# A minibinder against an Ecp2-like protein from Cercospora

The target was an Ecp2 effector protein-like domain-containing protein from Cercospora, possibly represented here by a single domain. All structures and changes in binding described here came from computation, not experiment.

Target sequence: MQFSTTIFAGLLAAAANAAPAPIVGPAVQARQNSQDFCGASPFYDRYDERTKLGWNLPKVSDCQRLAENVANDGNKWEVTSSPNNIASSGTCTFRVSLGSASEEKVYIGNKDVADIILTSIAQYTHGEYVSTQGYRKAKLDAQNTMQCGNNGLETDREASVNWDILNFL

Starting binder, 87 residues: SVNIMLNKEEQKDLLELFEEVAELLKEEGPAAGEKVAKLIEKYAKKVAKRQGKGEDFAEALEERLQKIVENPKQLEYKKELVRESLQ

Modelled complex:
């Protein structure tokens, strides 16, 4: 009975999850990952006529280097309600904060960060510049870490992370 | 290239720097240039010392900040970015 109820609710939730990708603002593409290795990740393009002076935007080359550095470092970063610049290379900064309150510490893993940066480069580059923001929601592993590749571990706990790719200085 | 990341206290000090610079430029115009440069130098050296970094880091930070304050639209934009990060 509870398996049948769970399956029916799961099928309804799967049907609801099969609904069209979330509507994001103009010129921004929501990404729906069918494998869910990196959780749900709507992306918003931060390119703006008033900020396209070049020196206000991250360079693609800096963001590529940042993604490589992050991917090669097995790090994770604590995420708090206060926005925090957790990784940077030249003009490219990854900033992160909690999207919802959490009583336990929450971490974002290097694979999630690298995936967000690389996806932003691939889909939202404007000439030599890229700047995005978004929201990632995913289940946490046993170490309270949001990390791509955790789909084989089951917990009931989820976290939401707001993130930016921007030229902070 | 020099990689620059600021912690929350350094960002708070940066916002205060930008606010003071904006006030000086409003009140004194171009005559504020030397005062502005000294404020930026003091801030950059303070950050470099706190982070255990050398003169190359301080000079890079000074250069970036000087470019920001020379353009009023960029100064306004960067003030807002820093304010957002301090929420």
């Amino acid at each position: 009975m509870q398996f049948s109820t769970t399956i029916f609710a799961g099928l309804l939730a799967a049907a609801a999850n099969a609904a069209p990708a979330p509507i994001v603002g103009p010129a921004v593409q929501a990404r729906q990952n069918s494998q869910d290795f990196c959780g749900a990740s709507p992306f918003y393009d931060r390119y703006d006529e008033r900020t396209k002076l070049g020196w206000n935007l991250p360079k693609v080359s800096d963001c590529q280097r940042l993604a490589e550095n992050v991917a090669n470092d097995g790090n994770k970063w604590e995420v708090t309600s206060s926005p925090n610049n957790i990784a940077s290379s030249g003009t490219c900064t990854f900033r992160v904060s909690l999207g919802s309150a959490s009583e336990e510490k929450v971490y974002i893993g290097n694979k999630d960060v690298a995936d967000i940066i690389l996806t932003s480069i691939a889909q939202y580059t404007h000439g030599e510049y890229v700047s995005t923001q978004g929201y990632r929601k995913a289940k946490l592993d046993a170490q309270n870490t949001m990390q791509c590749g955790n789909n084989g571990l089951e917990t009931d706990r989820e976290a939401s992370v707001n993130w930016d790719i921007l030229n902070f200085l | 290239s020099v990689n620059i990341m600021l912690n929350k206290e350094e960002q708070k000090d940066l916002l205060e720097l930008f606010e003071e610079v904006a006030e000086l430029l409003k009140e004194e115009g171009p005559a504020a240039g030397e005062k502005v440069a000294k404020l930026i130098e003091k801030y950059a050296k303070k950050v470099a010392k706190r982070q255990g970094k050398g003169e190359d880091f301080a000079e890079a930070l000074e250069e970036r900040l000087q470019k920001i304050v020379e353009n009023p639209k960029q100064l306004e934009y960067k003030k807002e970015l820093v304010r957002e990060s301090l929420q």

The binder's N-terminal loop lay along a target strand, with binder N3 and M5 against target I86 to S88. Binder helix 4 ran from target W55 and N56, past F168 and L169 at the chain's end, to R95. Each step was made on the parent, the best design up to that point.

## Helix 4 and the N-terminal loop

Step 1 changed E to D at position 10 and Q to P at position 74. Binder E10 had no stable target contact, while Q74 rested on target W55 and hydrogen-bonded to N56. The variant ranked far worse and could not be placed with confidence. Proline lacks glutamine's side-chain amide and may also have disturbed the start of helix 4.

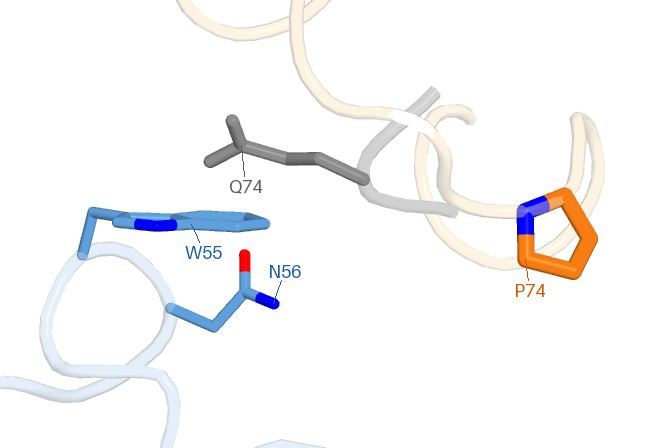
Q to P at position 74, overlaid on the parent's pose near target W55 and N56, with the old side chain gray, the new one orange and target residues blue. Throughout, dashed lines are the polar contacts of just the one model drawn; some don't hold up in repeat predictions, and the text doesn't count them.

Step 2 substituted K to D at position 8 and L to I at position 81. Binder K8 had hydrogen-bonded to the backbone of target P83, and L81 had leaned on F168. The ranking was essentially unchanged, and the parent stayed. D8 made no lasting contact, but I81 touched target W55 and F168, and its backbone bonded to R95. Isoleucine probably preserved the size and hydrophobicity suited to this spot.

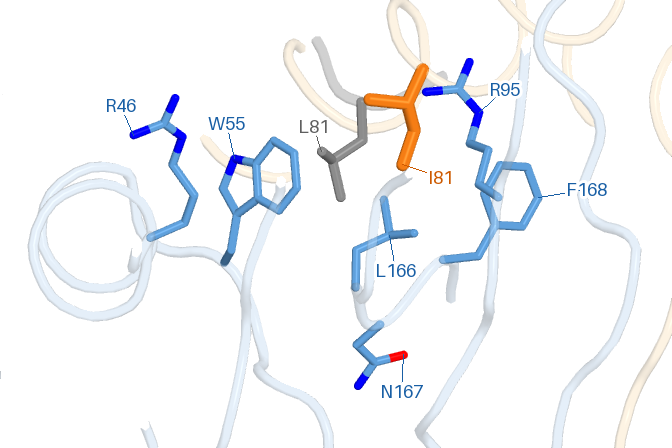
L to I at position 81, with target W55, R95, L166 and F168.

Step 3 combined N to Q at position 3 with Q to P at position 74. Binder N3 had hydrogen-bonded to the side chain and backbone of target S88, and Q74 had met W55 and N56. This pair scored far below the parent, with no reliable pose. Proline again came under suspicion, though it was never tested alone.

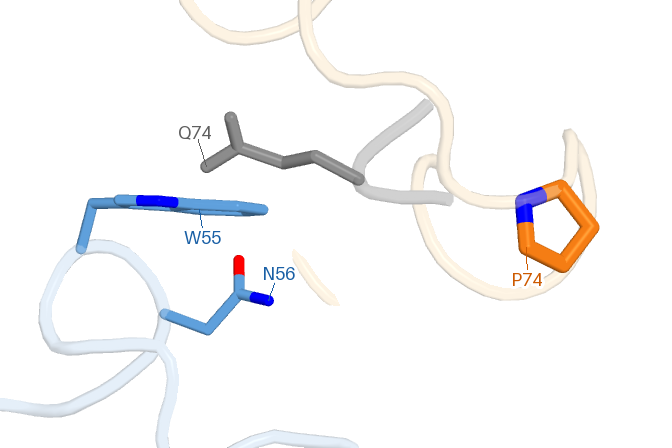
Q to P at position 74, overlaid on the parent's pose beside target W55 and N56.

Step 4 paired N to Q at position 3, the partner of target S88, with S to V at position 85. Binder S85 had hydrogen-bonded to target R95 and touched F168. The substitutions were computed to be strongly unfavorable. Q3 bonded to target S89 instead, V85 only grazed its neighbors, and binder L6, K8 and Q11 lost contacts. Valine's side chain cannot hydrogen-bond to arginine, which may explain part of the drop.

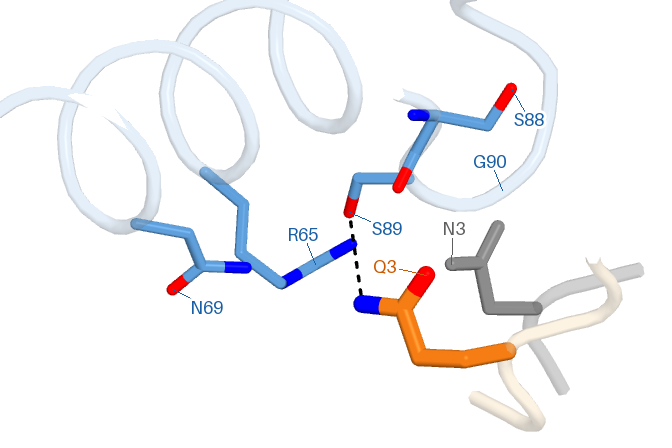
N to Q at position 3, with target R65, N69, S88, S89 and G90.

Step 5 changed N to D at position 3 and Q to E at position 11, where the old residues had contacted target S88 and F168, respectively. The variant ranked better and became the parent. D3 hydrogen-bonded to the backbone of target G90, E11 merely brushed target N85, and binder K8 gained a bond to target N84. A short carboxylate is a good acceptor for a loop's backbone amide, although neither substitution can be credited separately.

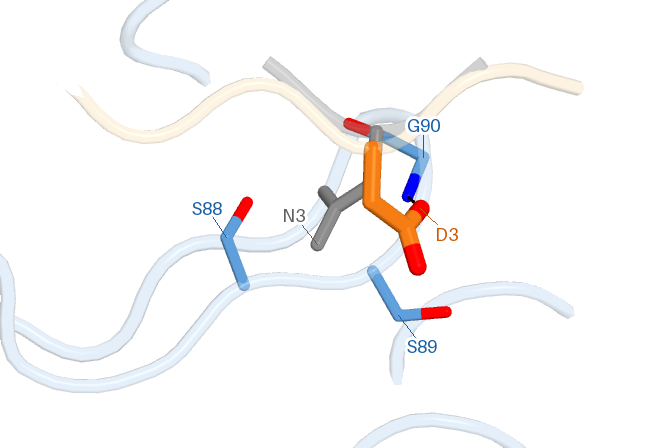
N to D at position 3, beside target S88, S89 and G90.

Step 6 made D to V at position 3 and Y to E at position 77. Binder D3 had bonded to target G90, and Y77 had lain against W55. The pair was expected to reduce affinity. E77 still touched the tryptophan, but V3 hardly reached the target loop, and binder M5 lost target N85 and I86. Removing the polar anchor may have loosened the neighboring segment.

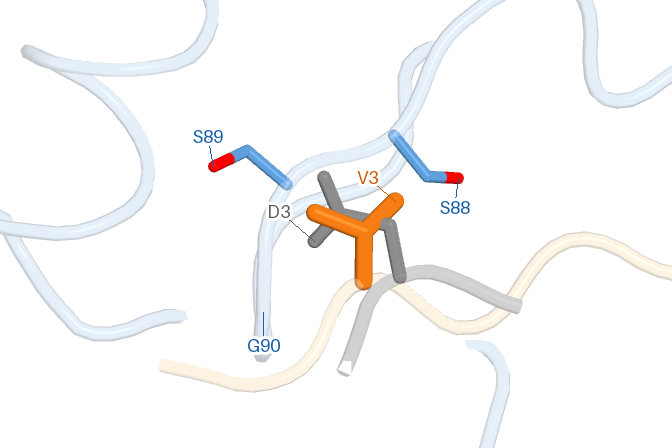
D to V at position 3, beside target S88, S89 and G90.

Step 7 introduced L to K at position 6 and N to L at position 71. Binder L6 had packed against target L169, whereas N71 had only skimmed G54. The result scored far below the parent. Neither new residue held a contact, and binder M5 left target I86 to S88 for F168. Replacing a nonpolar partner of L169 with a charged one plausibly shifted the loop.

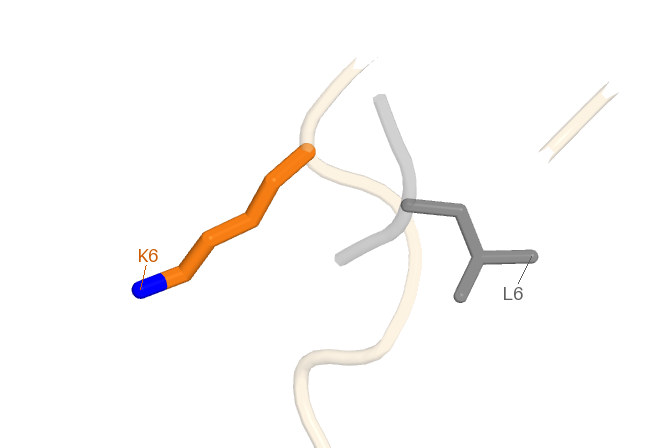
L to K at position 6, with the parent overlaid on the variant's pose and no target residue near enough to draw.

## Around target F168, L169 and R95

Step 8 changed Y to M at position 77 and L to R at position 81. Binder Y77 had touched target W55, while L81 had sat against L166 and F168 with a backbone bond to R95. A large reduction in affinity was expected. M77 kept the W55 contact, and R81 added hydrogen bonds to the backbone of target N167 and F168, but binder I4, M5 and K8 lost contacts. Those new bonds may not have repaid the cost of putting a long, charged side chain in a nonpolar site near target R95.

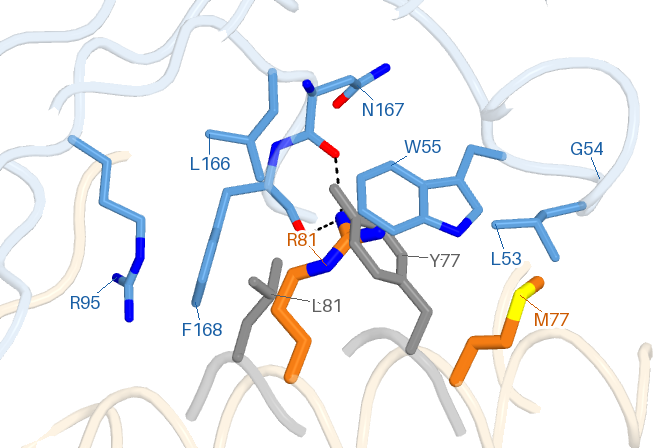
L to R at position 81 and Y to M at position 77, with target W55, R95 and L166 to F168.

Step 9 substituted S to A at position 1 and I to Y at position 4. Binder S1 had been in marginal contact with target R65 and G90, and I4 had packed against L169. The variant ranked much worse, and its placement was uncertain. Tyrosine may have been too bulky beside L169.

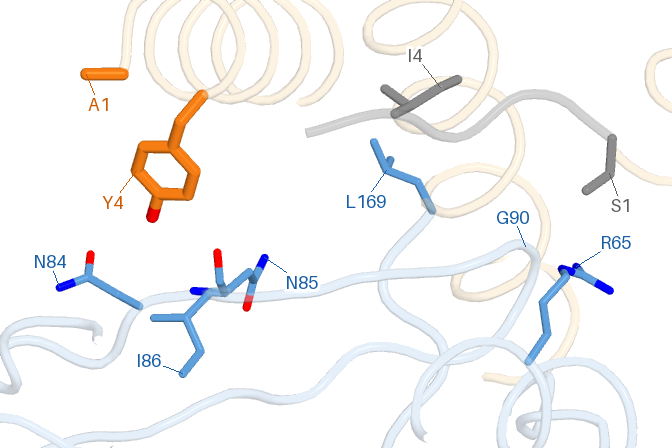
I to Y at position 4 and S to A at position 1, overlaid on the parent's pose with target R65, N84 to I86, G90 and L169.

Step 10 combined R to E at position 64 with L to F at position 81. Binder R64 had rested on target L169, and L81 on L166 and F168. The combination was computed to be highly unfavorable and gave no dependable pose. Charge reversal near the end of the target chain, crowding by the ring, or both could have been responsible.

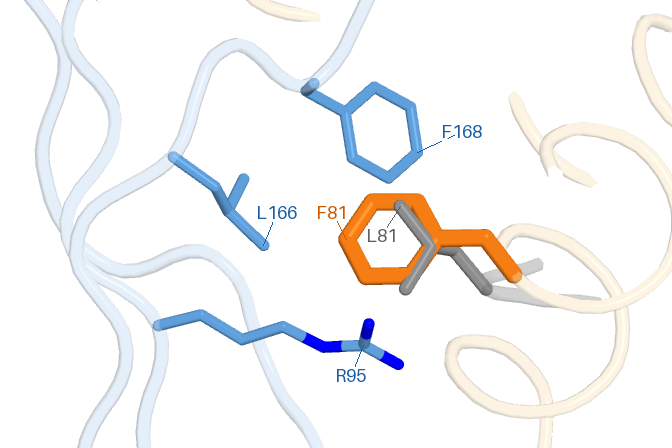
L to F at position 81, with target R95, L166 and F168.

Step 11 made M to R at position 5 and E to V at position 84. Binder M5 had covered target N85 to S88, while E84 had touched P83 and formed a salt bridge with R95. This design scored below the parent. R5 made only glancing contact with the strand, and V84 kept P83 but lost the bridge. Poorer packing and the missing charge pair were both plausible causes.

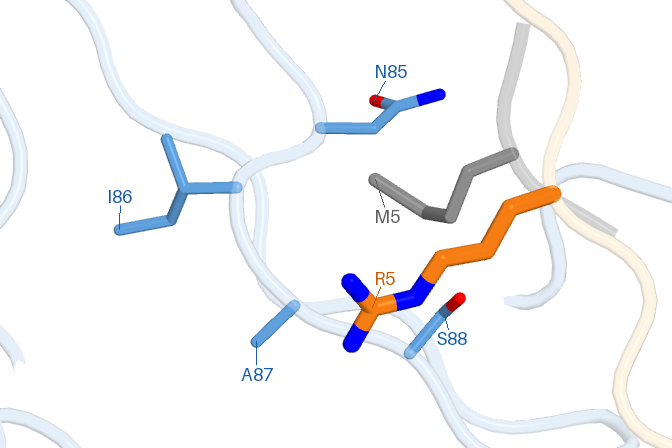
M to R at position 5, along target N85 to S88.

Step 12 changed Q to K at position 74 and S to Y at position 85. Binder Q74 had lain on target W55, and S85 had hydrogen-bonded to R95 and the P83 backbone. The variant ranked far worse. K74 bonded to target N56, while Y85 packed against P83 and R95 and bonded to D164. Binder E84 lost its bridge to R95, though E11 gained one, and K78 left F168. The large ring may have pushed helix 4 out of position.

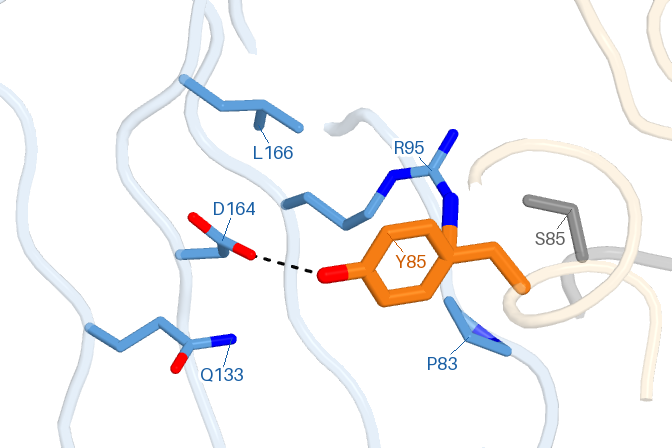
S to Y at position 85, with target P83, R95, Q133, D164 and L166.

## Helix 3 and the adjoining face of helix 4

Step 13 introduced R to K at position 64 and L to Q at position 65. Binder R64 had packed against target L169, which L65 had only brushed. The substitutions were computed to be unfavorable. Both new residues kept the same contacts, so the interface offered no clear explanation.

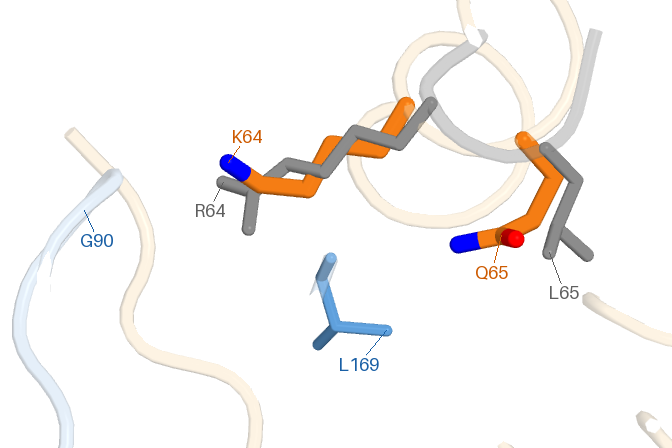
R to K at position 64 and L to Q at position 65, near target G90 and L169.

Step 14 substituted E to K at position 59 and I to S at position 68. Binder E59 had no stable target contact, and I68 had rested on L169. The pair was expected to enhance affinity and was carried forward. K59 also made no steady contact, but S68 hydrogen-bonded to the backbone of target L169. Binder K78 did likewise, and R64 gained a bond to target N167. A small hydroxyl side chain probably suited the polar backbone at the chain's end, though K59 may have contributed indirectly.

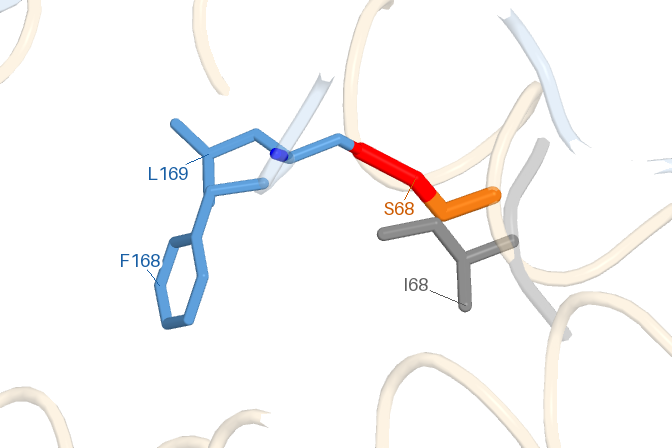
I to S at position 68, beside target F168 and L169.

Step 15 changed K to M at position 79 and S to N at position 85. Binder K79 had held no target contact, while S85 had bonded to target R95 and the P83 backbone. The variant scored above the parent and replaced it. M79 stayed off the interface. Binder N85 packed against target P83 and hydrogen-bonded to both target N85 and R95. Its compact amide can donate and accept bonds, a likely advantage here, although M79's effect was not separated.

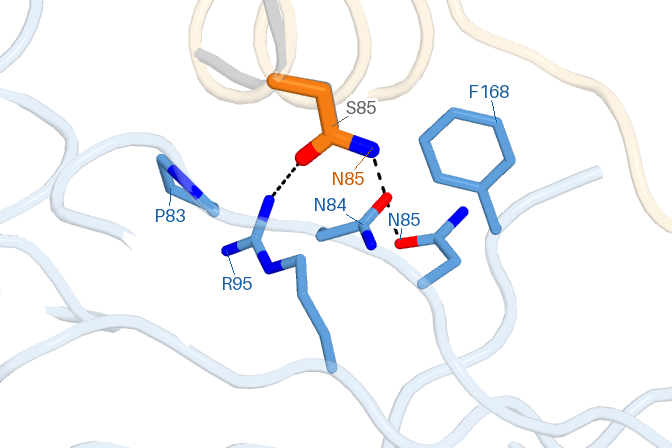
S to N at position 85, with the parent overlaid on the variant's pose near target P83, N85, R95 and F168.

Step 16 made K to M at position 78 and L to W at position 81. Binder K78 had bonded to the backbone of target N167 and lain across F168 and L169, while L81 had met L166 and F168. The design ranked far worse, and no trustworthy pose emerged. Methionine removed the amine that bonded to the backbone, and tryptophan may have overfilled the leucine's site.

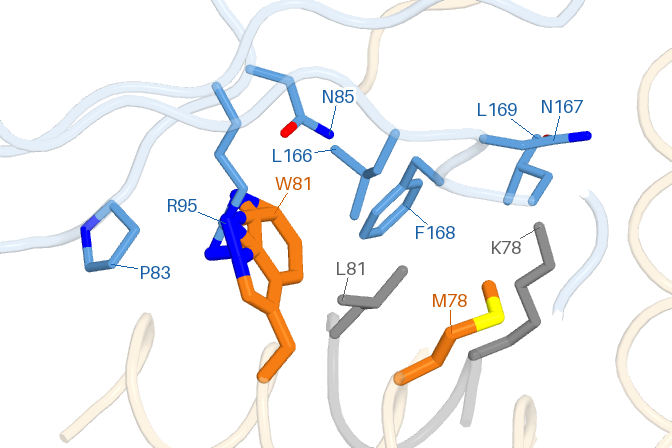
L to W at position 81 and K to M at position 78, with target R95 and L166 to L169.

## What the target wants from a binder

The best design came from step 15 and ranked far better than the start, with a confidently predicted interface. It carried D3, E11, K59, S68, M79 and N85.

Final binder: SVDIMLNKEEEKDLLELFEEVAELLKEEGPAAGEKVAKLIEKYAKKVAKRQGKGEDFAKALEERLQKSVENPKQLEYKMELVRENLQ

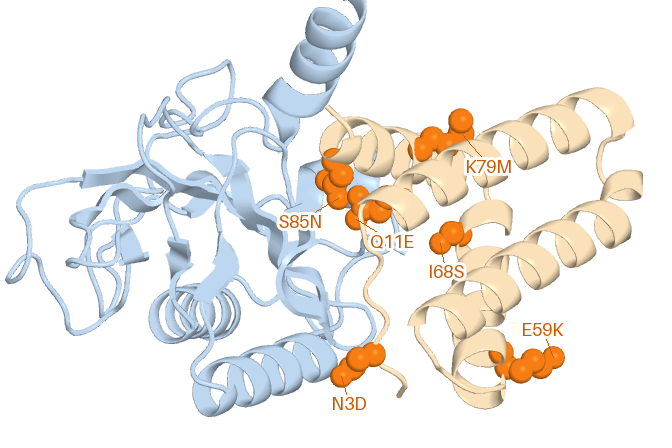
The final complex, with the target pale blue, the binder pale orange and side chains that differ from the start as orange spheres.

Because substitutions came in pairs, preferences at single positions remain inferences. The predictions favored modestly sized nonpolar side chains around target L166, F168 and L169, supplied by binder I4, L81 and V82, with M5 along the nearby strand. They also favored hydrogen-bond donors facing the backbone of the target's tail, namely binder S68 and K78, with R64 alongside.

At the edges, the predictions favored a short acidic residue at binder position 3 for target S89 and G90, and binder Q74 and Y77 against target W55. Target R95 was best matched by binder E84 and a compact polar residue at position 85, preferably asparagine.

The predictions argued against aromatic rings or arginine at binder position 81, valine or tyrosine at 85, glutamine or valine at 3, and proline at 74. Variants with tyrosine at 4, a positive charge at 5 or 6, or a replacement for R64 also ranked worse. New hydrogen bonds did not ensure a better prediction when established contacts were lost elsewhere.